A nanobody against a bacterial condensation domain-containing protein

The starting design was a 117-residue nanobody seated across the strands and neighboring loops of its target, a bacterial condensation domain-containing protein.

Target sequence: MVLRSVSPSADIGSLRMWHVTLTVSGESQPIDHVRQALERLSHAHPFLLEARYGNDRAELRYWEEAEGMDAAVAIASAMWGTNERSSRLPGWDVVGLQVLDRQTYLLHEPLRVLPPEGRIAPF

Starting nanobody: QLQLVESGGGLVQAGGSLRLSCTASGSTSVMGWFRQGPGKEREFVASIVVRVGETYYVDSVKGRFTISRDNAKNTLYLQMNSLKSEDTAVYYCAAKEIGSLTGEVHWGKGTRVTVSS

A model of the two together, with the target as the first chain:
């Protein structure tokens, strides 16, 4: 059986946290259009830590729970394509992906806080 | 399905304090508080990644609000100090269920906080 939400053998103690940075890019759009699209995305993904954007790209950051790196990458790689609200930016595709376990992430950004402008802001 | 029940809202004078509670019916991977003021969009206030204990705050509440969790009680707290009239809103608890493949977020019904000047 393929478990779709939580593996019984991967109870709470065996699941790990992964910091994901997902970069999407496509044809240039007016900056306000991109902002509005990401604001709609944030309603569907309210635990998004941060989104940064420009006319032709955006970076999305969040925590993902998974048993291992391969699972975390698979979930993150599918995130953009399974979100129907991301279709407000037609032709934008995933162009970058960083997945770090909690310990590795904390070595690089241990005290990151949300930016003063809020969770969704220009680069 | 995961259920979230908030309590602790009320009327308080500016400068005062309140503590909100949210009890979850099951295991969660991330929990947070959101608020919606009159005529405004719902906005993020604070979150906690349950298993690692990392906390995040919107800048406007940093230093005044503290998110915490009692794992034994499956209860999320928001300690709100130095309250301002701008903090008046309905506060919602939100959570993701552990292992959710769809990323579905569950919401409480909300608890009203009114800060009088």
């Amino acid at each position: 059986m393929v478990l779709r939400s939580v593996s019984p053998s991967a109870d709470i103690g065996s699941l790990r946290m992964w910091h994901v940075t997902l970069t999407v890019s496509g044809e240039s759009q007016p900056i306000d259009h991109v902002r509005q699209a990401l604001e709609r995305l944030s309603h569907a993904h309210p635990f998004l830590l941060e989104a940064r954007y420009g006319n032709d790209r955006a970076e999305l950051r969040y925590w993902e729970e998974a048993e291992g790196m391969d699972a975390a990458v698979a979930i993150a790689s599918a995130m953009w394509g399974t979100n129907e609200r991301s279709s407000r930016l037609p032709g934008w595709d995933v162009v970058g992906l960083q997945v770090l376990d909690r310990q590795t992430y904390l070595l690089h950004e241990p005290l990151r806080v949300l930016p003063p402008e809020g969770r969704i802001a220009p680069f | 399905q995961l259920q979230l029940v908030e309590s602790g809202g009320g009327l308080v004078q500016a400068g005062g304090s309140l503590r909100l509670s949210c009890t979850a019916s099951g295991s969660t991977s991330v929990m947070g508080w959101f608020r919606q003021g009159p005529g405004k969009e719902r906005e993020f206030v604070a979150s906690i990644v349950v298993r690692v204990g990392e906390t995040y705050y919107v800048d406007s509440v940093k230093g005044r609000f503290t998110i915490s969790r009692d794992n034994a009680k499956n209860t999320l707290y928001l300690q709100m100090n130095s309250l301002k009239s701008e903090d008046t809103a309905v506060y919602y608890c939100a959570a993701k269920e552990i292992g959710s493949l769809t990323g579905e977020v569950h919401w409480g019904k909300g608890t009203r906080v009114t800060v009088s000047s």

All structures and effects described here were computed, and none was measured experimentally. Numbering is sequential along each chain and follows no antibody scheme.

The target's Pro46 and Phe47 lay against a surface formed by binder Val30, Phe34, Ser47, Ala94, Lys96, Val105 and Trp107. Binder Val49 and Tyr56 met target Trp63, while binder Arg51 and Glu54 formed salt bridges with target Glu65 and Arg102, respectively. Each variant was made from the best nanobody so far, the incumbent, and compared with it.

The first variant changed methionine 31 to valine, glycine 32 to phenylalanine and tyrosine 56 to tryptophan. Met31 and Gly32 had grazed target Phe47, while Tyr56 had rested on target Leu49 and hydrogen-bonded to Trp63. The combination was predicted to impair binding severely. No reliable pose emerged, perhaps because of the added bulk, though no single mutation could be blamed.

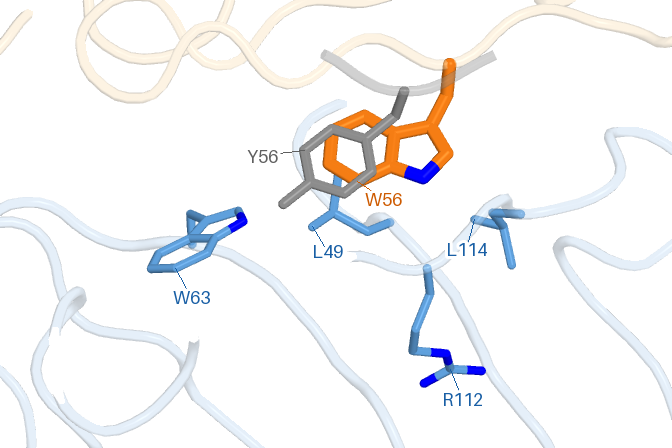
Tyrosine 56 to tryptophan, with the old side chain in gray, the new in orange, and target Leu49, Trp63, Arg112 and Leu114 in blue. Throughout, dashed lines are the polar contacts of just the one model drawn; the discussion ignores those that don't recur across predictions.

Serine 47 to lysine replaced a small binder residue lying against the target's Phe47. This variant was inferior by the score and could not be placed with confidence. A long, charged side chain probably fitted poorly beside the aromatic ring.

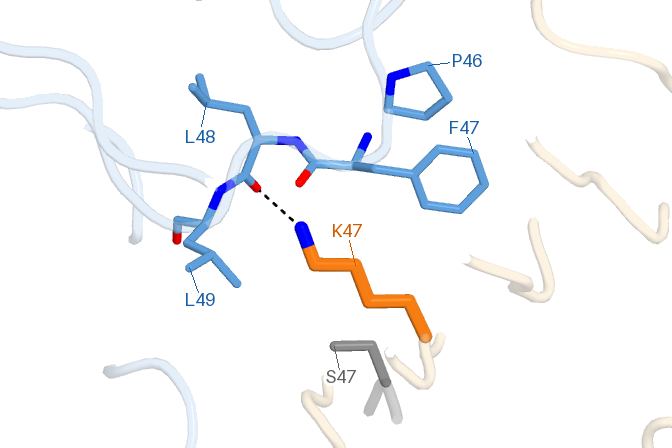
Serine 47 to lysine, beside target Pro46, Phe47, Leu48 and Leu49.

Next came valine 30 to threonine, leucine 101 to isoleucine and threonine 102 to asparagine. Val30 had leaned on target Phe47, and the other two had no consistent partner. The set was computed to be strongly favorable and became the incumbent. Thr30 kept the Phe47 contact, while Ile101 and Asn102 made no steady ones. Elsewhere, binder Val52 reached target Trp63 and the backbone of binder Gly99 hydrogen-bonded to target Glu65, although some contacts disappeared, including binder Glu54's salt bridge. The benefit may have been indirect, and it could not be assigned to one mutation.

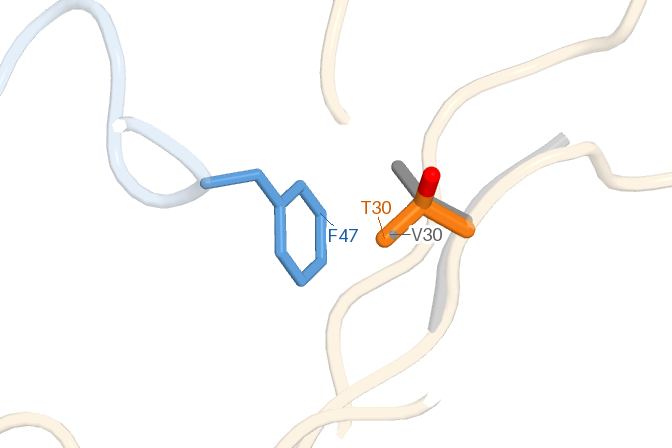
Valine 30 to threonine, beside target Phe47.

Serine 47 to threonine added a methyl group to the binder next to target Phe47. It was predicted to impair binding. Threonine still touched the ring, so the contacts gave no clear explanation, though the site may have had little room for a branch.

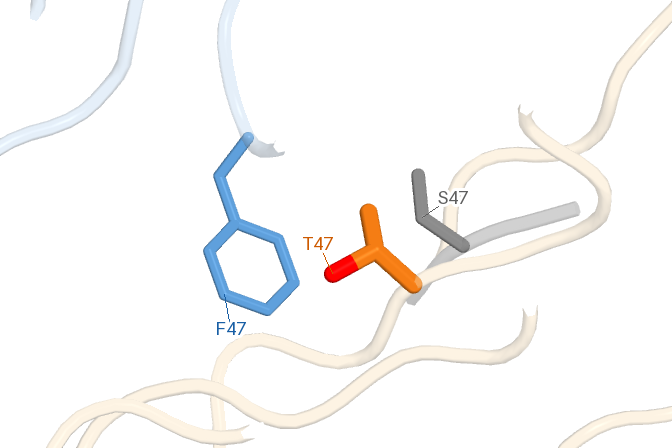
Serine 47 to threonine, with target Phe47.

Glycine 32 to methionine put a side chain where the binder had only brushed target Phe47. The result was far inferior by the score, with no dependable pose. Together with the earlier phenylalanine, this suggested that position 32 could not accommodate bulk.

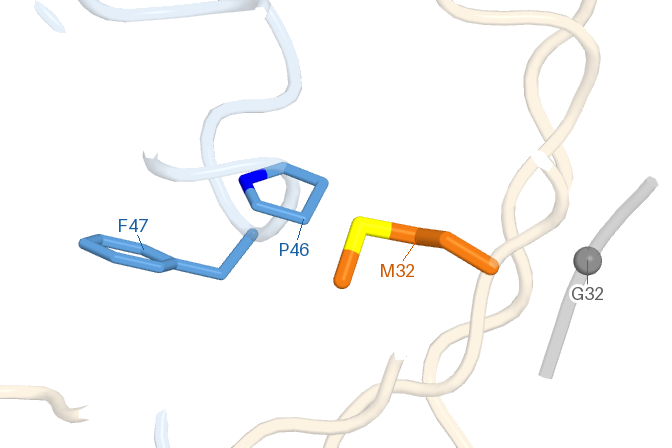
Glycine 32 to methionine, near target Pro46 and Phe47.

Valine 52 to glutamate altered a residue nestled among target Met17, Trp63 and Arg102, its backbone hydrogen-bonded to that arginine. The mutation was computed to be highly unfavorable, and the binder's placement became uncertain. Despite the nearby positive charge, burying a carboxylate against methionine and tryptophan was probably too costly.

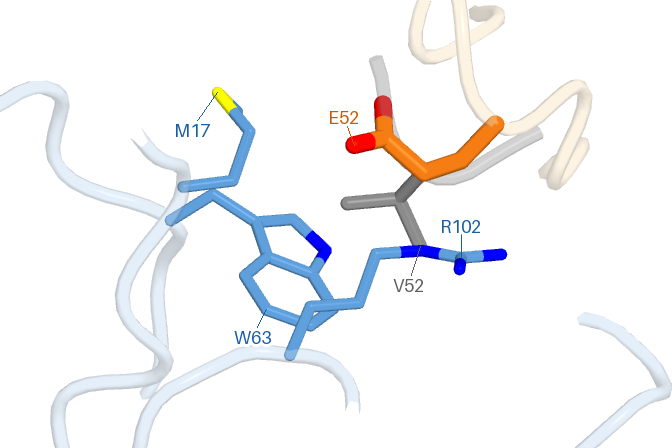
Valine 52 to glutamate, with target Met17, Trp63 and Arg102.

Isoleucine 98 to arginine replaced a side chain that had touched target Ile12 and Glu65. This was predicted to improve binding and was carried forward. Arg98 lay against Glu65 and formed a salt bridge with it, and binder Val49 regained a contact with target Met17. A polar, positive residue presumably suited the glutamate better than a hydrocarbon did.

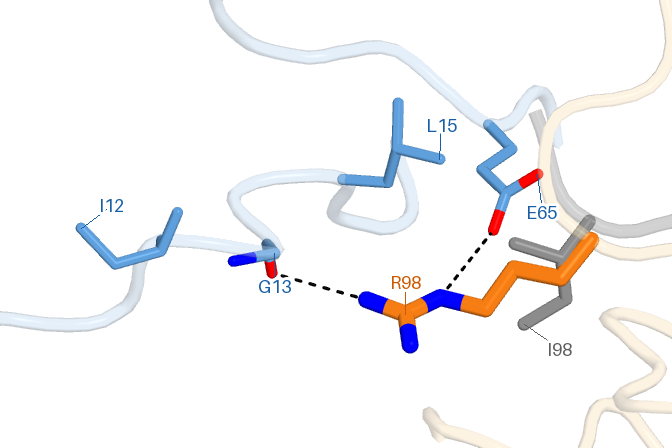
Isoleucine 98 to arginine, with target Ile12, Gly13, Leu15 and Glu65.

Alanine 94 to tyrosine enlarged a residue that sat directly against target Phe47. By the score, the variant was greatly inferior. It had no convincing pose, most likely because tyrosine claimed the space the target's ring needed.

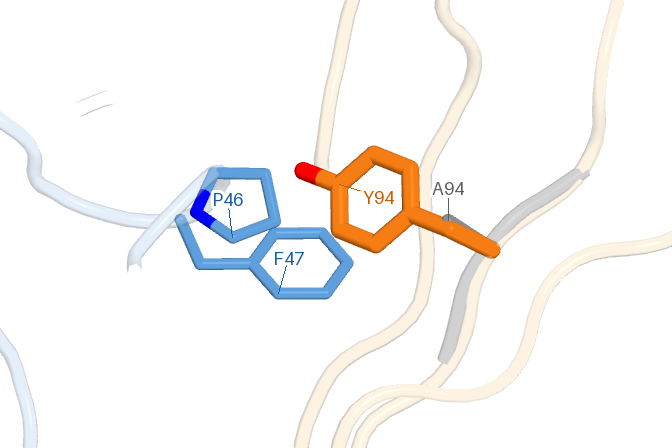
Alanine 94 to tyrosine, laid onto the earlier design's pose, with target Pro46 and Phe47.

Valine 52 to isoleucine lengthened the side chain facing target Met17, Trp63 and Arg102. It was predicted to impair binding substantially. Ile52 touched the same residues but lost the backbone hydrogen bond to Arg102. The bond from binder Gly99 to target Glu65 also went, although binder Lys96 gained a salt bridge to target Glu64. Even one extra carbon, it seemed, disturbed a close fit.

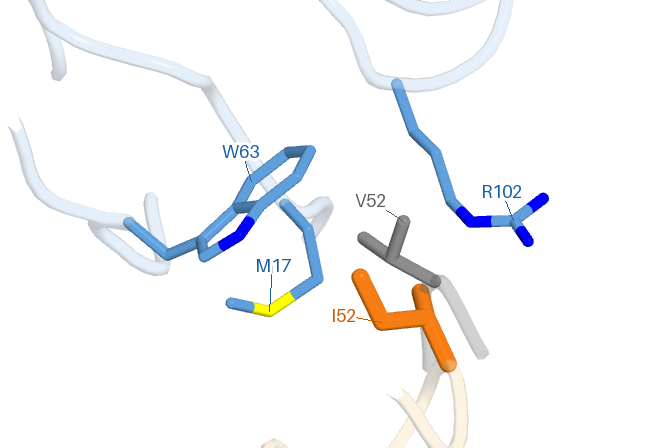
Valine 52 to isoleucine, with target Met17, Trp63 and Arg102.

Another variant combined serine 29 to leucine, arginine 51 to leucine and alanine 94 to tyrosine. Ser29 had skimmed target Met17 and Glu65, Arg51 had hydrogen-bonded to the backbone of target Leu15, and Ala94 had abutted target Phe47. The trio was computed to be very unfavorable and yielded no trustworthy pose. Tyr94 had done as much alone, so little could be learned about the leucines.

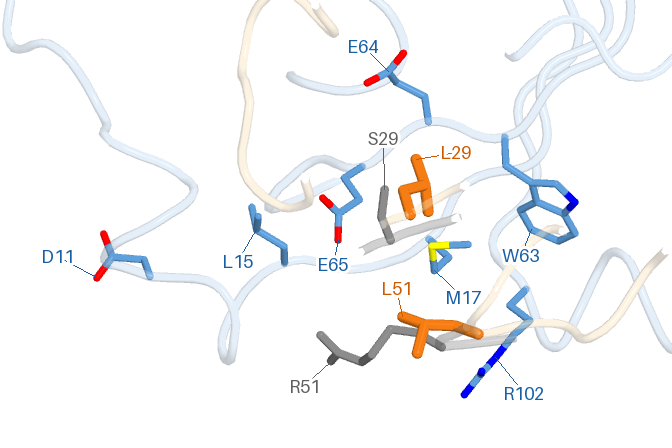
Arginine 51 to leucine and serine 29 to leucine, with target residues including Leu15, Met17, Trp63 and Glu65.

Glycine 99 to alanine modified the residue whose backbone hydrogen-bonded to target Glu65. Superior by the score, this variant became the incumbent. Ala99 kept that interaction and added a backbone-to-backbone hydrogen bond with Glu65. Binder Ser29 gained a hydrogen bond and Arg51 a salt bridge to the same glutamate, and binder Ser100 bonded to target Glu64, while some packing elsewhere was lost. Being less flexible than glycine, alanine may have steadied the loop against the target strand.

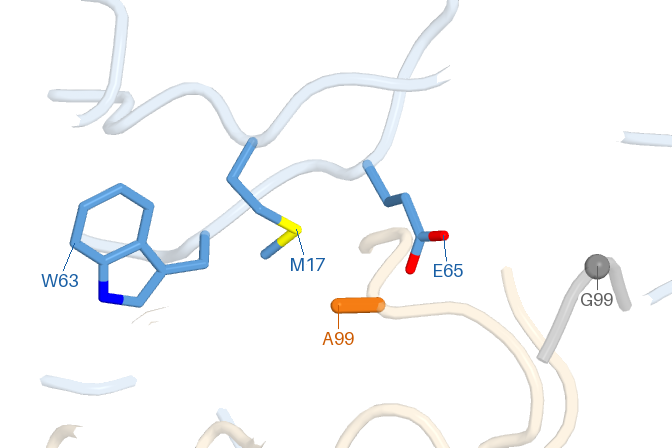
Glycine 99 to alanine, with the old binder laid onto the new pose beside target Met17, Trp63 and Glu65.

Arginine 98 to leucine removed a side chain that by now lay against target Leu15 and Glu65 and hydrogen-bonded to the latter's backbone. The mutation was predicted to impair binding greatly. Leu98 touched target Ile12 instead, the pose moved, and binder Arg51 lost its salt bridge. As with the original isoleucine, a purely nonpolar side chain seemed a poor partner for Glu65.

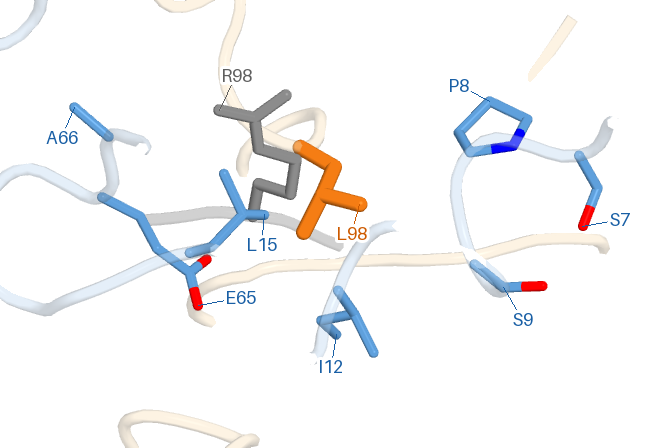
Arginine 98 to leucine, with target residues including Ile12, Leu15, Glu65 and Ala66.

Alanine 99 to glycine, isoleucine 101 to leucine and asparagine 102 to serine were tried together. Ala99 had held target Glu65 through its backbone, and Asn102 had grazed target Ile75. Ile101 had by this stage settled against target His45, Tyr62 and Met79, with backbone hydrogen bonds to His45 and Glu64. The variant was markedly inferior by the score. The binder shifted, Gly99 lost the backbone-to-backbone bond, and neither Leu101 nor Ser102 held a steady contact. The loop had probably loosened, though the individual contributions were not separable.

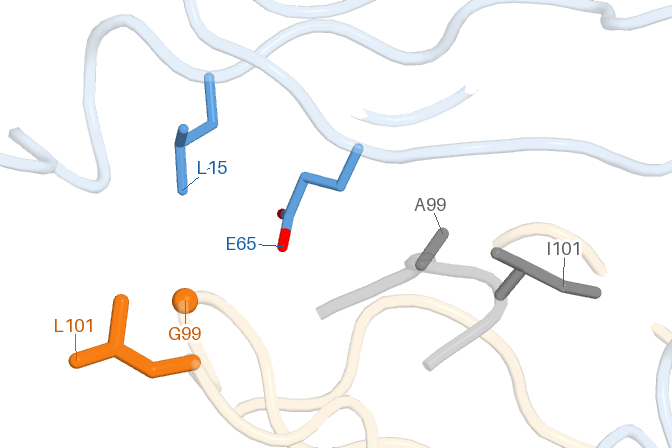
Isoleucine 101 to leucine and alanine 99 to glycine, with the old binder laid onto the new pose beside target Leu15 and Glu65.

Isoleucine 101 to valine, on its own, shortened the side chain resting on target His45, Tyr62 and Met79. This was computed to be strongly unfavorable. Val101 had no persistent contact with the target, and binder Ser29 lost its bond to target Glu65. Isoleucine's reach and shape appeared necessary to seat this part of the loop.

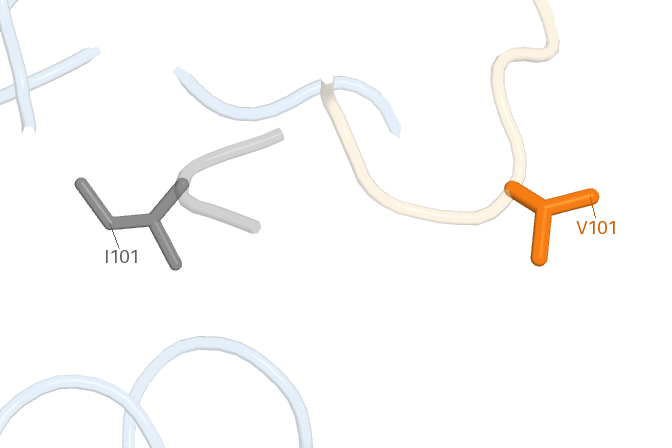
Isoleucine 101 to valine, with the old binder laid onto the new pose and no target residue near enough to draw.

The next variant carried threonine 30 to arginine, glutamate 54 to isoleucine and arginine 98 to threonine. On the target, Thr30 had touched Phe47, Glu54 had brushed Leu106, Leu111 and Arg112, and Arg98 had engaged Leu15 and Glu65. Predicted binding was essentially unchanged, and the incumbent stayed. Arg30 added a hydrogen bond to the Phe47 backbone, Ile54 lay against target Trp63, Tyr105 and Leu106, and Thr98 hydrogen-bonded to Glu65. These gains may have offset the bonds to Glu65 that binder Ser29 and Ala99 gave up.

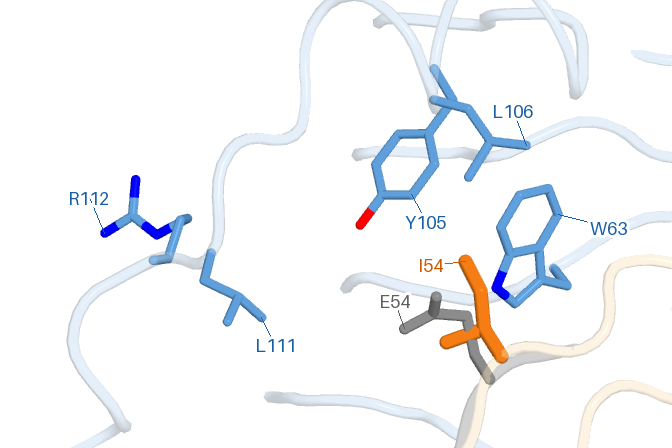
Glutamate 54 to isoleucine, with target Trp63, Tyr105, Leu106, Leu111 and Arg112.

Tyrosine 56 to phenylalanine removed the hydroxyl from a residue that had hydrogen-bonded to target Trp63 and touched Leu49 and Leu114. The variant was comparable by the score and was not retained. Phe56 stayed on Leu49, while binder Glu54 picked up hydrogen bonds to target Trp63 and Tyr105, plausibly compensating.

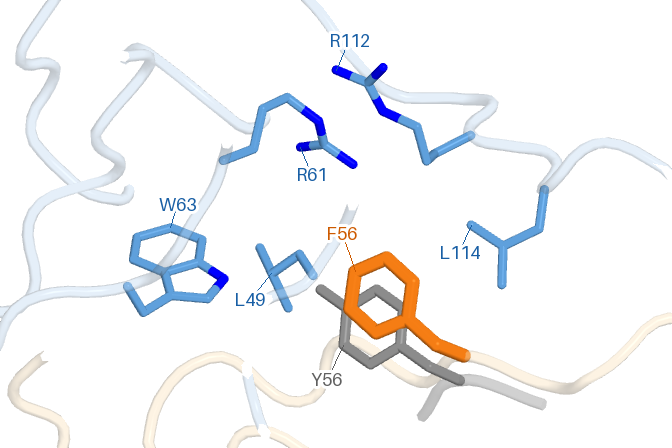
Tyrosine 56 to phenylalanine, with target Leu49, Arg61, Trp63, Arg112 and Leu114.

Arginine 51 to tyrosine replaced a residue that had bonded to the target's Leu15 backbone, rested on Met17 and paired with Glu65. The effect was computed to be about neutral, leaving the incumbent in place. Tyr51 lay against Met17 and Glu65, suggesting that packing could substitute for the arginine's polar interactions.

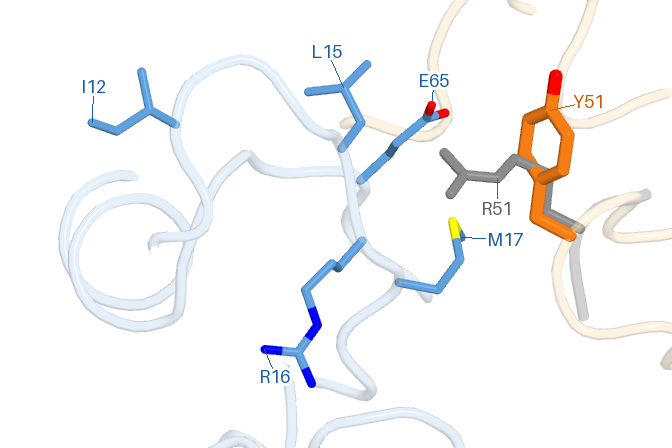
Arginine 51 to tyrosine, with target Ile12, Leu15, Arg16, Met17 and Glu65.

Arginine 51 to methionine was combined with threonine 55 to tryptophan and arginine 98 to lysine. Both arginines had engaged target Leu15 and Glu65, Arg51 also touching Met17, and Thr55 had just reached target Arg112. By the score there was little difference, so the incumbent stood. Met51 kept the Met17 contact and Lys98 stayed against Glu65, while Trp55 found no steady partner. The long replacements at 51 and 98 probably preserved enough of the fit.

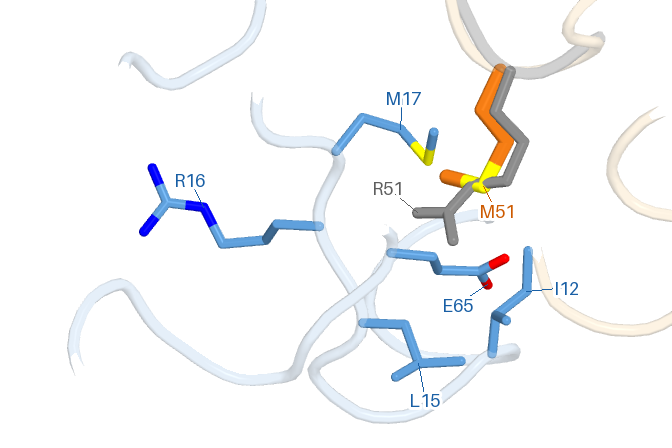
Arginine 51 to methionine, with target Ile12, Leu15, Arg16, Met17 and Glu65.

Methionine 31 to leucine came with serine 47 to tyrosine and isoleucine 101 to threonine. Met31 had grazed target Phe47, Ser47 had lain against it, and Ile101 had sat on target His45, Tyr62 and Met79. The combination was predicted to impair binding severely. In a shifted pose, Leu31 still grazed Phe47 and Tyr47 hydrogen-bonded to the target backbone from Phe47 to Leu49, but binder Ala94 lost Phe47 and Thr101 merely brushed target Ile75. Given the earlier single mutations, either position 47 or 101 could have been responsible.

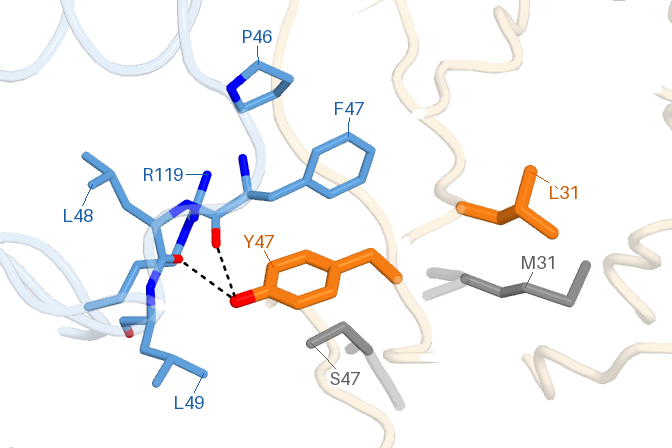
Serine 47 to tyrosine and methionine 31 to leucine, with target Pro46, Phe47, Leu48, Leu49 and Arg119.

The best design overall thus carried Thr30, Arg98, Ala99, Ile101 and Asn102. It was far superior to the start by the score, and its interface was predicted with confidence.

Final nanobody: QLQLVESGGGLVQAGGSLRLSCTASGSTSTMGWFRQGPGKEREFVASIVVRVGETYYVDSVKGRFTISRDNAKNTLYLQMNSLKSEDTAVYYCAAKERASINGEVHWGKGTRVTVSS

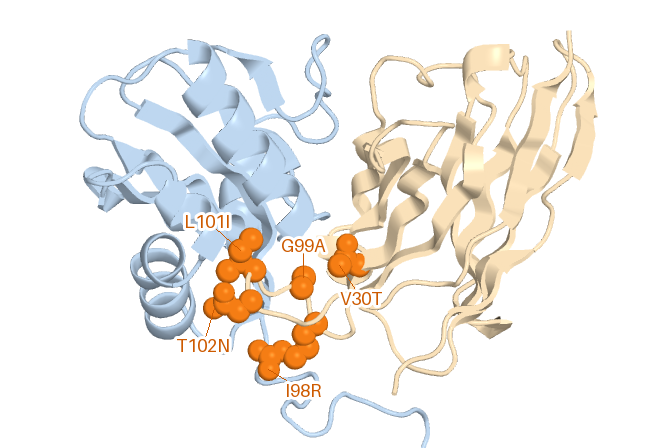
The whole final complex, with the target in pale blue, the binder in pale orange, and side chains that differ from the start as orange spheres.

For this target, the predictions favored a close-fitting cradle for its Pro46 and Phe47, with the binder's aromatic Phe34 and Trp107 alongside small residues at Gly32, Ser47 and Ala94. They favored valine at binder position 52, against target Met17 and Trp63, and a binder loop hydrogen-bonded along target Glu64 and Glu65. That loop did best with arginine or possibly another polar residue at 98, alanine at 99, and isoleucine at 101 reaching target His45, Tyr62 and Met79. The binder had more latitude at 51, where tyrosine or methionine could cover target Met17, and at 56, where phenylalanine served about as well as tyrosine. The changes to avoid, by these predictions, were added bulk at 32, 47 or 94, a larger or acidic residue at 52, an aliphatic one at 98, and a shorter side chain at 101.